# Designing a minibinder for a bacterial DUF4249 family protein

The starting design is a 65-residue minibinder with three helices, two of which lie against the strands and loops of its target, a bacterial DUF4249 family protein. Every structure and binding outcome here is computed, and none is measured.

The target, possibly one domain of the full protein: MKTLLKNLFFLVILTSFLGLSHSCKNNDPSVIKIYVRSASNQLVGDAQVIIVGDVNSNPTTNPYVDTLISNSSGFAQFNMAPYYDAAEKDQTVAYFDVFVKSDTKIAEGYIRSRKHTTAVESIFLPL

The starting design: SKTVKEIISELEEAYLELAAKGDPKKTQKEFKEALREILALDENPGAAEAQRLLDEFVAPVLASQ

Here is the predicted structure of the unmutated complex.
């Protein structure tokens, strides 16, 4: 039965290959990136950006606050490792209110974050 | 003398402490209301008003614990 032995050998190789791919861990950083834009769609640096975990979201987000200043490229980039390291193992999604202030102008937004991803949103300042 | 940005930082710290000890949904609603009012202030001379808004946020939540 040469065909049966050949099929069994192929199955063992295939299952071994699947086993190797099964061990991959996702170590990608958890990041929220907020662009601040003027009403004319121009990038705005030196803006205060505040994220607030939405405790009313579904699934719920833990209480959390962080504040950064937008850089010369017009964005603030939040490291979310402190949030997800303190979260329960099944809390892989979180929702944040976003508050922005530049000079006298304020704006609000909202962003969904997933563990091990970079979430990106633009917040537009009013005229 | 404190700046409006320093008062926002104190509000954020107070929010996290109060949310951990009490009702996080009610505390967050009041925090966001206070934050919006303080963000609407000019940096000068808004610090005194920002301080009053921080104190108003803290007082009712502490009284309910």
């Amino acid at each position: 039965m040469k065909t049966l032995l050949k099929n069994l050998f192929f199955l063992v190789i295939l299952t071994s290959f699947l086993g190797l791919s099964h061990s991959c861990k996702n170590n990608d950083p958890s990041v929220i990136k907020i662009y601040v834009r003027s009403a004319s769609n121009q990038l705005v640096g030196d803006a205060q950006v505040i994220i607030v975990g939405d405790v009313n979201s579904n699934p719920t987000t833990n209480p959390y606050v962080d504040t950064l200043i937008s850089n010369s490229s017009g964005f603030a980039q939040f490291n979310m490792a402190p949030y997800y390291d303190a979260a329960e193992k099944d809390q892989t999604v979180a929702y944040f209110d976003v508050f922005v202030k530049s000079d006298t102008k304020i704006a609000e937004g909202y962003i969904r974050s997933r563990k091990h991803t970079t979430a990106v949103e633009s917040i537009f300042l009013p005229l | 003398s404190k700046t409006v940005k320093e008062i926002i930082s104190e509000l954020e710290e107070a929010y996290l402490e109060l949310a951990a000890k009490g009702d996080p949904k009610k505390t967050q609603k009041e925090f966001k209301e206070a934050l919006r009012e303080i963000l609407a202030l000019d940096e000068n001379p808004g610090a005194a008003e920002a301080q009053r808004l921080l104190d108003e946020f803290v007082a009712p939540v502490l009284a309910s614990q």

On the binder's first helix, E12, Y15, L16 and A19 cover target P63 to V65, and E12 hydrogen-bonds to target T67. On its second, K25 and Q28 meet the target loop around V55, while F31, L35 and L39 rest on a hydrophobic patch of target I50, V52, V65 and F99. Binder K32 and R36 form salt bridges with target D97 and E108.

Each step makes substitutions in the binder and is compared with the parent sequence, the best design up to that point.

1. Problem: What follows from L to W at position 16 and K to A at position 32? Solution: A large predicted loss, so the parent sequence stays. Alanine cannot keep the salt bridge to target D97 or the packing on F99. The bulky tryptophan trades target P63 for V65, and neighboring contacts rearrange. Either substitution could be responsible.

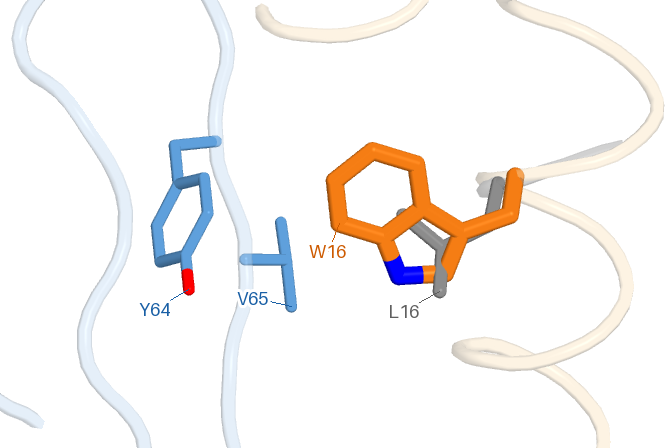
L to W at position 16 near target Y64 and V65, with the old binder overlaid on the new pose, the old side chain gray, the new one orange and target residues blue. Only one of the repeated predictions is pictured each time, with dashes for its possible hydrogen bonds; some don't hold up in repeat predictions, and the text doesn't count them.

2. Problem: How do K to Y at position 32 and R to K at position 36 fare? Solution: Predicted affinity is about the same, and neither is kept. Tyrosine replaces the salt bridge to target D97 with a hydrogen bond and lays its ring on V52 and F99. Lysine still pairs with target E108. Both acids keep a partner, which may explain the tolerance.

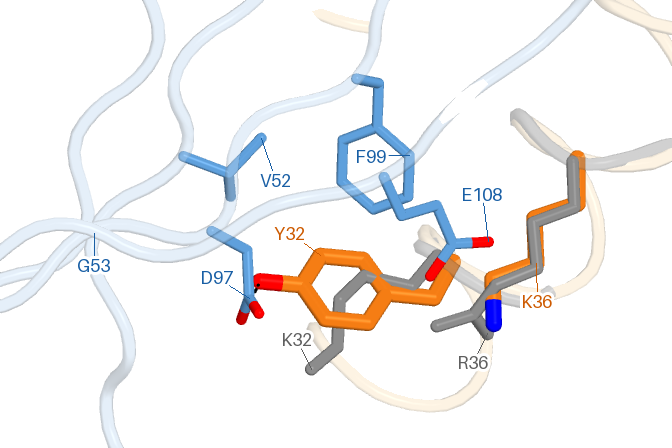
K to Y at position 32 and R to K at position 36, with target V52, D97, F99 and E108.

3. Problem: What about L to Y at position 39 and D to A at position 42? Solution: The predicted effect is neutral, leaving the parent sequence in place. At the end of the second helix, tyrosine hydrogen-bonds to target Q48 and spreads onto I50, V100 and I106. The loop aspartate only grazed target T104. A wider footprint brings no net benefit here.

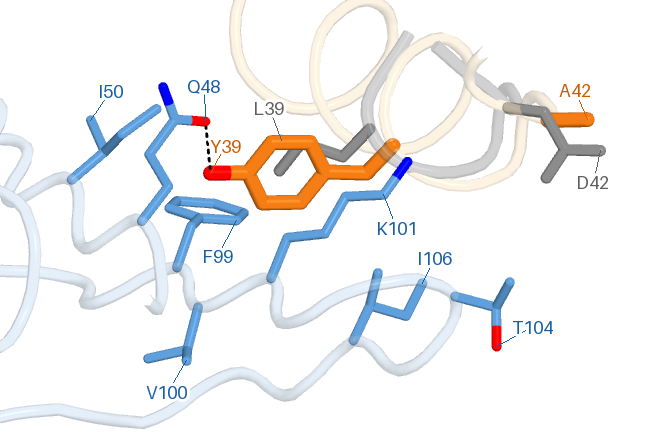
L to Y at position 39 and D to A at position 42, with target Q48, I50, K101, T104 and I106.

4. Problem: Do R to H at position 36 and A to I at position 40 change anything? Solution: Little changes in predicted affinity, so both are dropped. Histidine gives up packing on target F99 but retains a hydrogen bond to E108, while isoleucine reaches target I106. The two effects may offset each other, or both may be small.

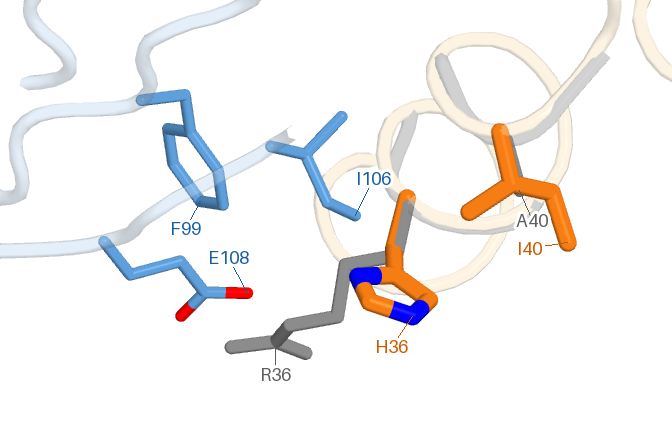
R to H at position 36 and A to I at position 40, with target F99, I106 and E108.

5. Problem: What comes of E to K at position 37 and A to K at position 40? Solution: A predicted gain, and this becomes the parent sequence. The long stem of K40 lies against target I106, which binder L39 now touches too. Position 37 has no lasting contact before or after. Isoleucine also reached I106 in step 4, so the added positive charge may matter as well.

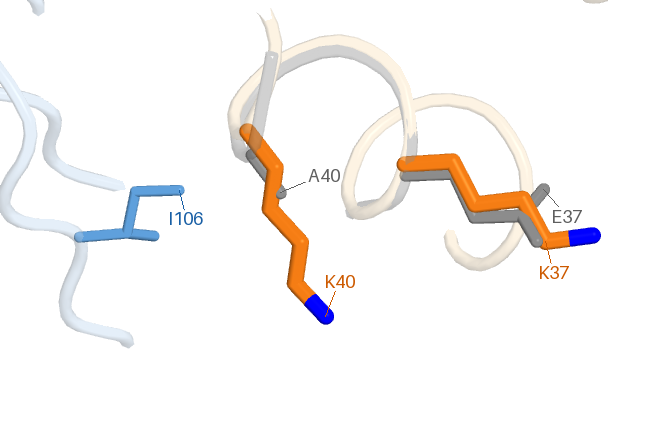
A to K at position 40 and E to K at position 37, with target I106.

6. Problem: How does the binder respond to F to A at position 31 and L to F at position 39? Solution: It is predicted to bind more weakly, and the pair is discarded. F39 adds contacts with target Q48, I50 and V100, but A31 is too short to reach V52 and V65. Uncovering those valines plausibly costs more than the new ring returns.

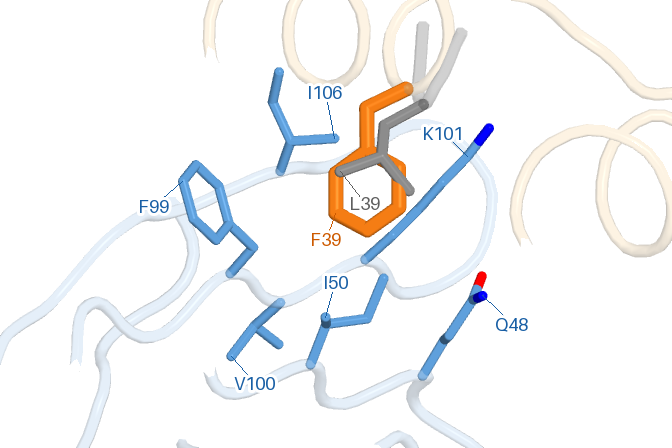
L to F at position 39, with target Q48, I50, F99, K101 and I106.

7. Problem: What happens with K to I at position 5 and Y to F at position 15? Solution: Predicted affinity is lower, so the parent sequence stands. Isoleucine loses the lysine's glancing touch on target Q48 and I69. Phenylalanine lacks the tyrosine's hydroxyl but still covers target P63 and V65. These small contact changes do not explain the loss.

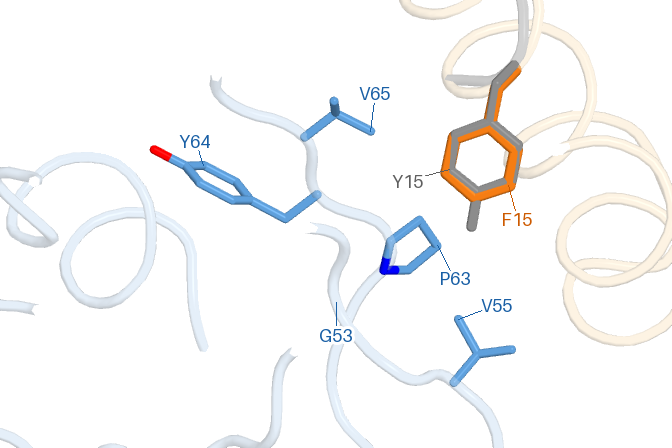
Y to F at position 15, with target P63, Y64 and V65.

8. Problem: Where do E to D at position 12 and L to M at position 41 lead? Solution: To a predicted loss, and neither is retained. Aspartate, one carbon shorter than glutamate, stays against target V65 but loses the hydrogen bond to T67, a possible cause. In the binder's loop, methionine preserves the backbone hydrogen bond to target K101.

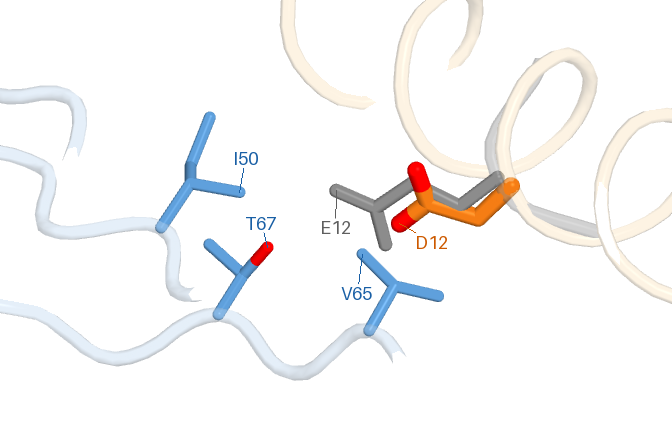
E to D at position 12, with target I50, V65 and T67.

9. Problem: What is the effect of F to Y at position 31 and L to Y at position 39? Solution: The predicted effect is negative, and the parent sequence remains. Y39 makes the same broad contacts as in step 3, where it was tolerated in an earlier background. Suspicion therefore falls on Y31, which still meets target V52 and V65 but brings a polar hydroxyl to a greasy surface.

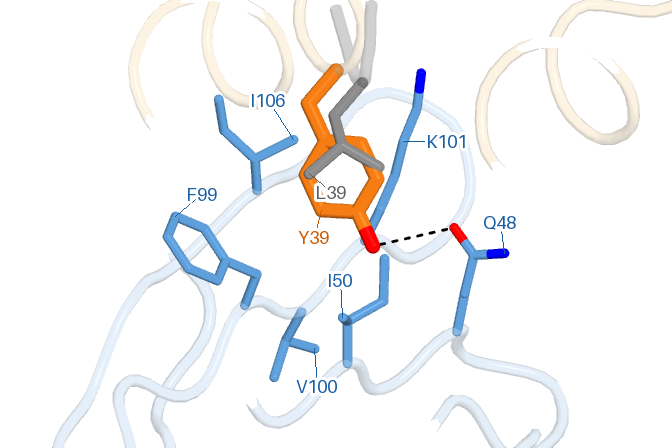
L to Y at position 39, with target Q48, I50, F99, K101 and I106.

10. Problem: How do K to P at position 26 and P to R at position 45 play out? Solution: The design is predicted to bind more tightly and becomes the parent sequence. Neither position holds a contact before or after. Elsewhere, binder K5 settles on target Q48 and binder P24 on target V55, while binder L39 leaves target I106. Proline near the start of the second helix may adjust how it sits, though the contacts cannot establish that.

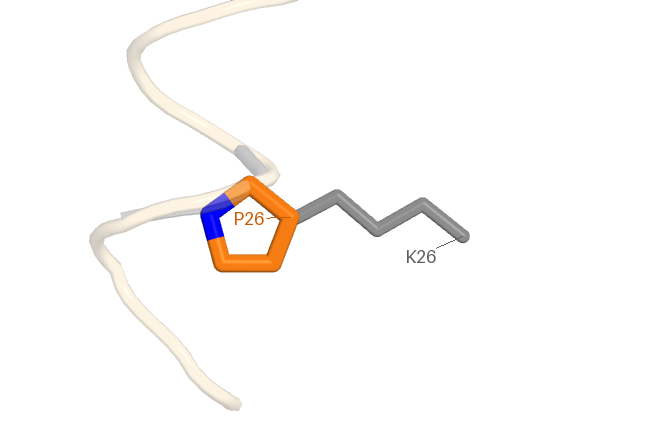
K to P at position 26, with no target residue close enough to draw.

11. Problem: What do Y to F at position 15 and R to N at position 36 do? Solution: They are expected to hurt considerably and are set aside. Short, uncharged asparagine loses the salt bridge to target E108 and most of the packing on F99. F15 only brushes target V65, and the binder's hold on target V55 and N56 loosens. Both substitutions may contribute.

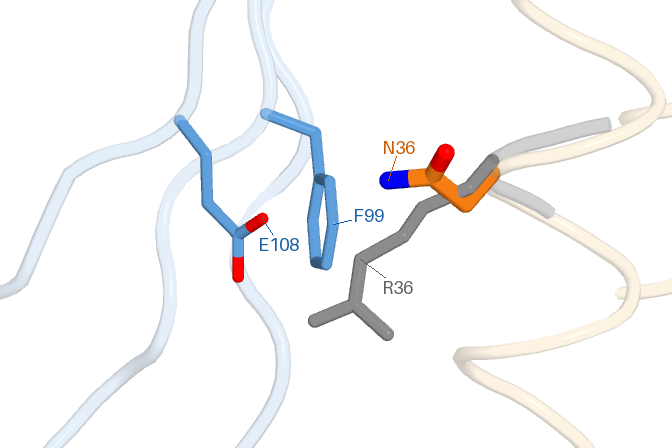
R to N at position 36, with target F99 and E108.

12. Problem: What results from Q to Y at position 28 and L to A at position 39? Solution: Predicted affinity is much lower, so the parent sequence is unchanged. Tyrosine rests on target V52 and V55 but loses glutamine's hydrogen bonds to the backbone of G53 and V55. Alanine gives up the packing on target F99 and the backbone bond to K101. The binder shifts, probably because both ends of its second helix lose their grip.

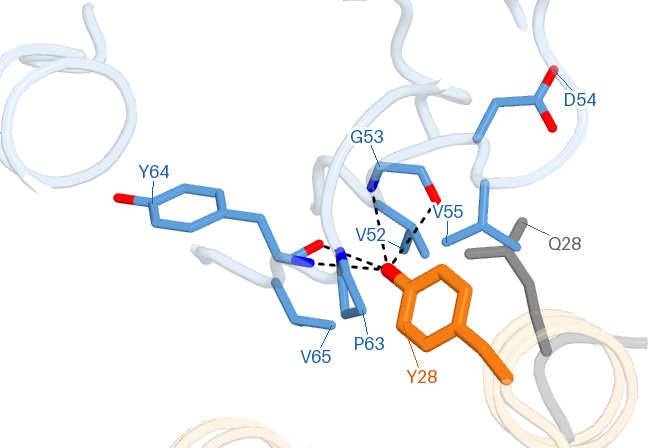
Q to Y at position 28, with target V52, G53, D54 and V55.

13. Problem: Do T to S at position 3 and K to P at position 5 make a difference? Solution: Predicted affinity holds about level, and neither is adopted. Position 3 stays clear of the target, and proline drops the lysine's contact with target Q48. That contact at the binder's tip appears dispensable.

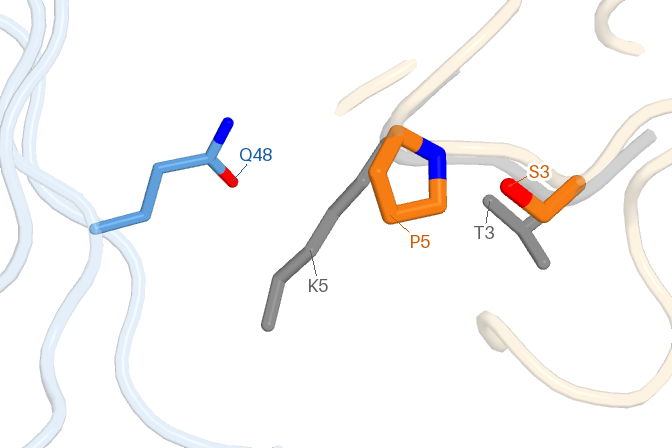
K to P at position 5 and T to S at position 3, with target Q48.

14. Problem: How does the design take F to I at position 31 and R to A at position 36? Solution: The predicted loss is large, and both are rejected. Isoleucine touches target V52 but cannot span across to V65 as the ring did. Alanine loses target F99 and the salt bridge to E108. New contacts elsewhere apparently cannot make up for these.

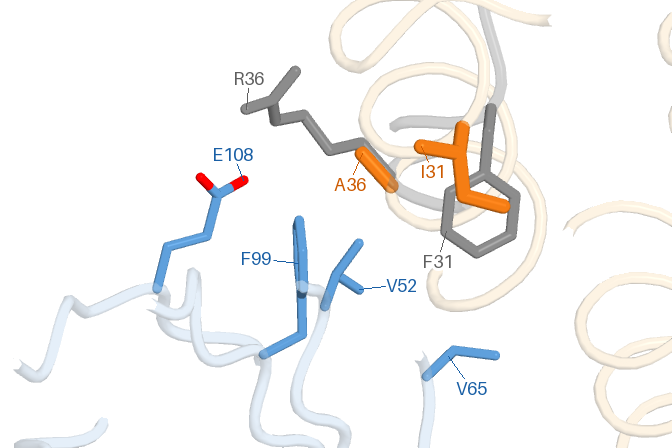
R to A at position 36 and F to I at position 31, with target V52, V65, F99 and E108.

15. Problem: What follows from R to K at position 36 and K to N at position 40? Solution: There is no clear predicted change, so the parent sequence continues. Lysine reproduces arginine's packing on target F99 and its salt bridge to E108. Asparagine hardly reaches target I106, suggesting that this contact alone does not account for step 5.

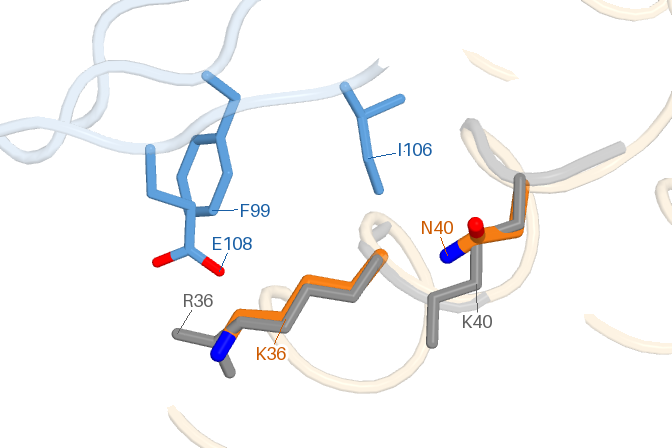
R to K at position 36 and K to N at position 40, with target F99, I106 and E108.

16. Problem: What about K to S at position 5 and F to R at position 31? Solution: The design is predicted to bind far more weakly and is dropped. Serine nearly loses target Q48, a contact that seemed expendable in step 13. Arginine is the likelier cause, since it puts a charge against hydrophobic target V52 and no longer covers V65.

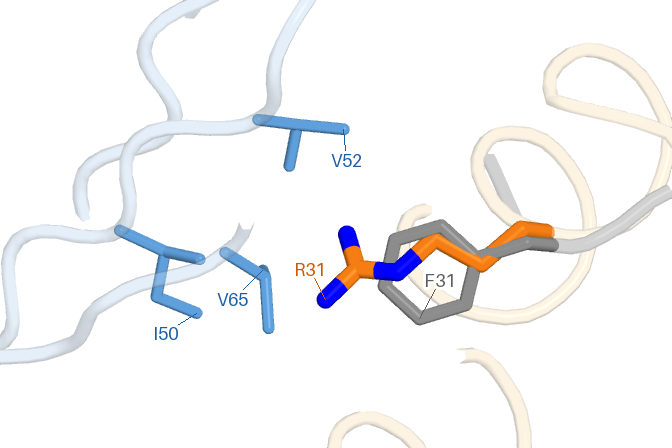
F to R at position 31, with target I50, V52 and V65.

17. Problem: How do E to P at position 12 and R to F at position 36 turn out? Solution: The predicted effect is strongly negative, and the parent sequence stays. Proline loses the hydrogen bond to target T67 and may distort the first helix, where binder L16 lets go of target P63 and Y64. Phenylalanine keeps target F99 but offers E108 no polar partner.

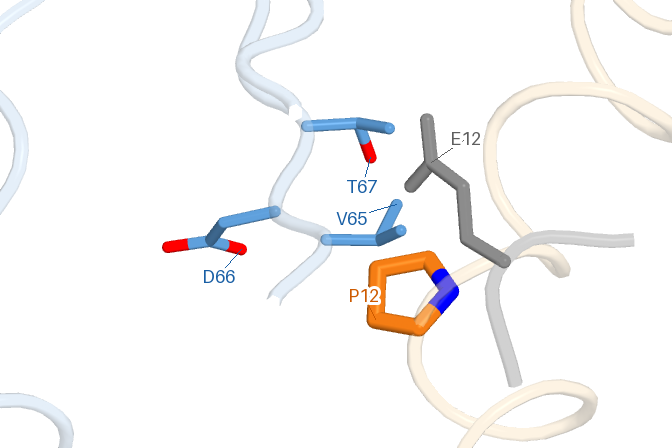
E to P at position 12 near target V65, D66 and T67, with the old binder overlaid on the new pose.

18. Problem: What comes of E to A at position 33 and P to R at position 60? Solution: Predicted affinity is higher, and both are carried forward. Neither position has a steady target contact before or after, so the interface offers no explanation. Removing a proline may steady the third helix, and a more positive binder may suit the target's acidic residues.

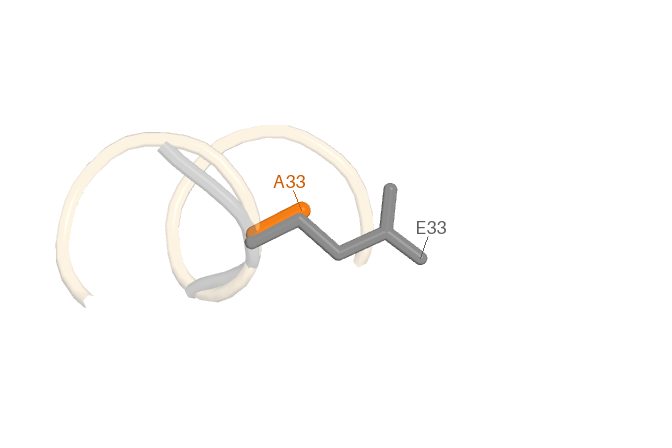
E to A at position 33, with no target residue close enough to draw.

19. Problem: What do A to P at position 19 and L to M at position 41 bring? Solution: They are expected to hurt and are not kept. Both position 19 and binder L16 lose target P63, perhaps because proline disturbs the first helix. Methionine again keeps the backbone bond to target K101, but having appeared in two predicted losses, it cannot be cleared.

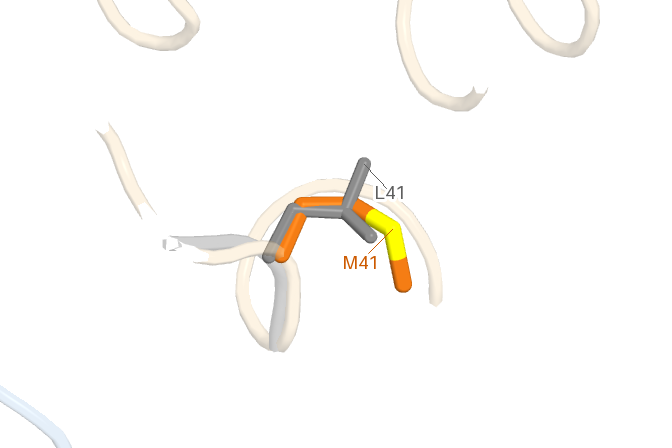
L to M at position 41, with no target residue close enough to draw.

The best design is the one from step 18, which also carries the substitutions from steps 5 and 10. It has a confidently modelled interface and is predicted to bind far more tightly than the start.

The final design: SKTVKEIISELEEAYLELAAKGDPKPTQKEFKAALRKILKLDENRGAAEAQRLLDEFVARVLASQ

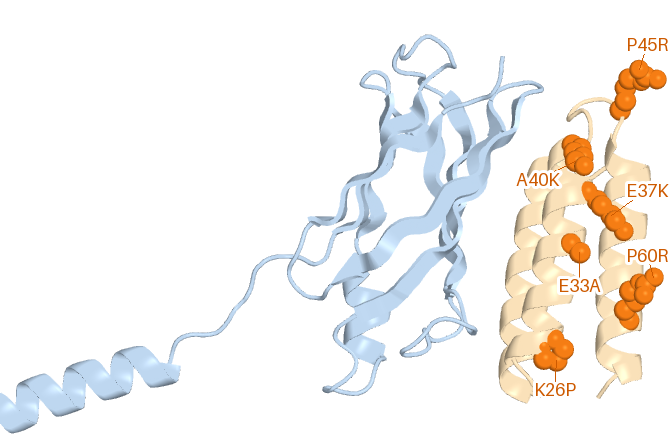
The whole final complex, with the target pale blue, the binder pale orange and side chains that differ from the start as orange spheres.

What does this target want from a binder? Substitutions came in pairs, so individual roles are inferred. The predictions favor phenylalanine at binder position 31, spanning target V52 and V65, flanked by L35 and a sizeable side chain at 39, such as leucine or tyrosine, over target F99. Position 36 needs a polar partner for target E108, which arginine, lysine or histidine can supply, and position 32 does well with lysine or tyrosine reaching target D97. Binder Q28 and E12 are worth keeping for their hydrogen bonds to the target's G53 and V55 backbone and to T67, as are Y15, L16 and A19 over target P63 to V65.

The predictions argue against trimming these side chains, putting polar groups at 31, or placing proline at 12 or 19. They favor leaving the central contacts intact and exploring around them, since the predicted gains came with K40 at the rim and with K37, P26, R45, A33 and R60 outside the interface, which together make the binder more positive.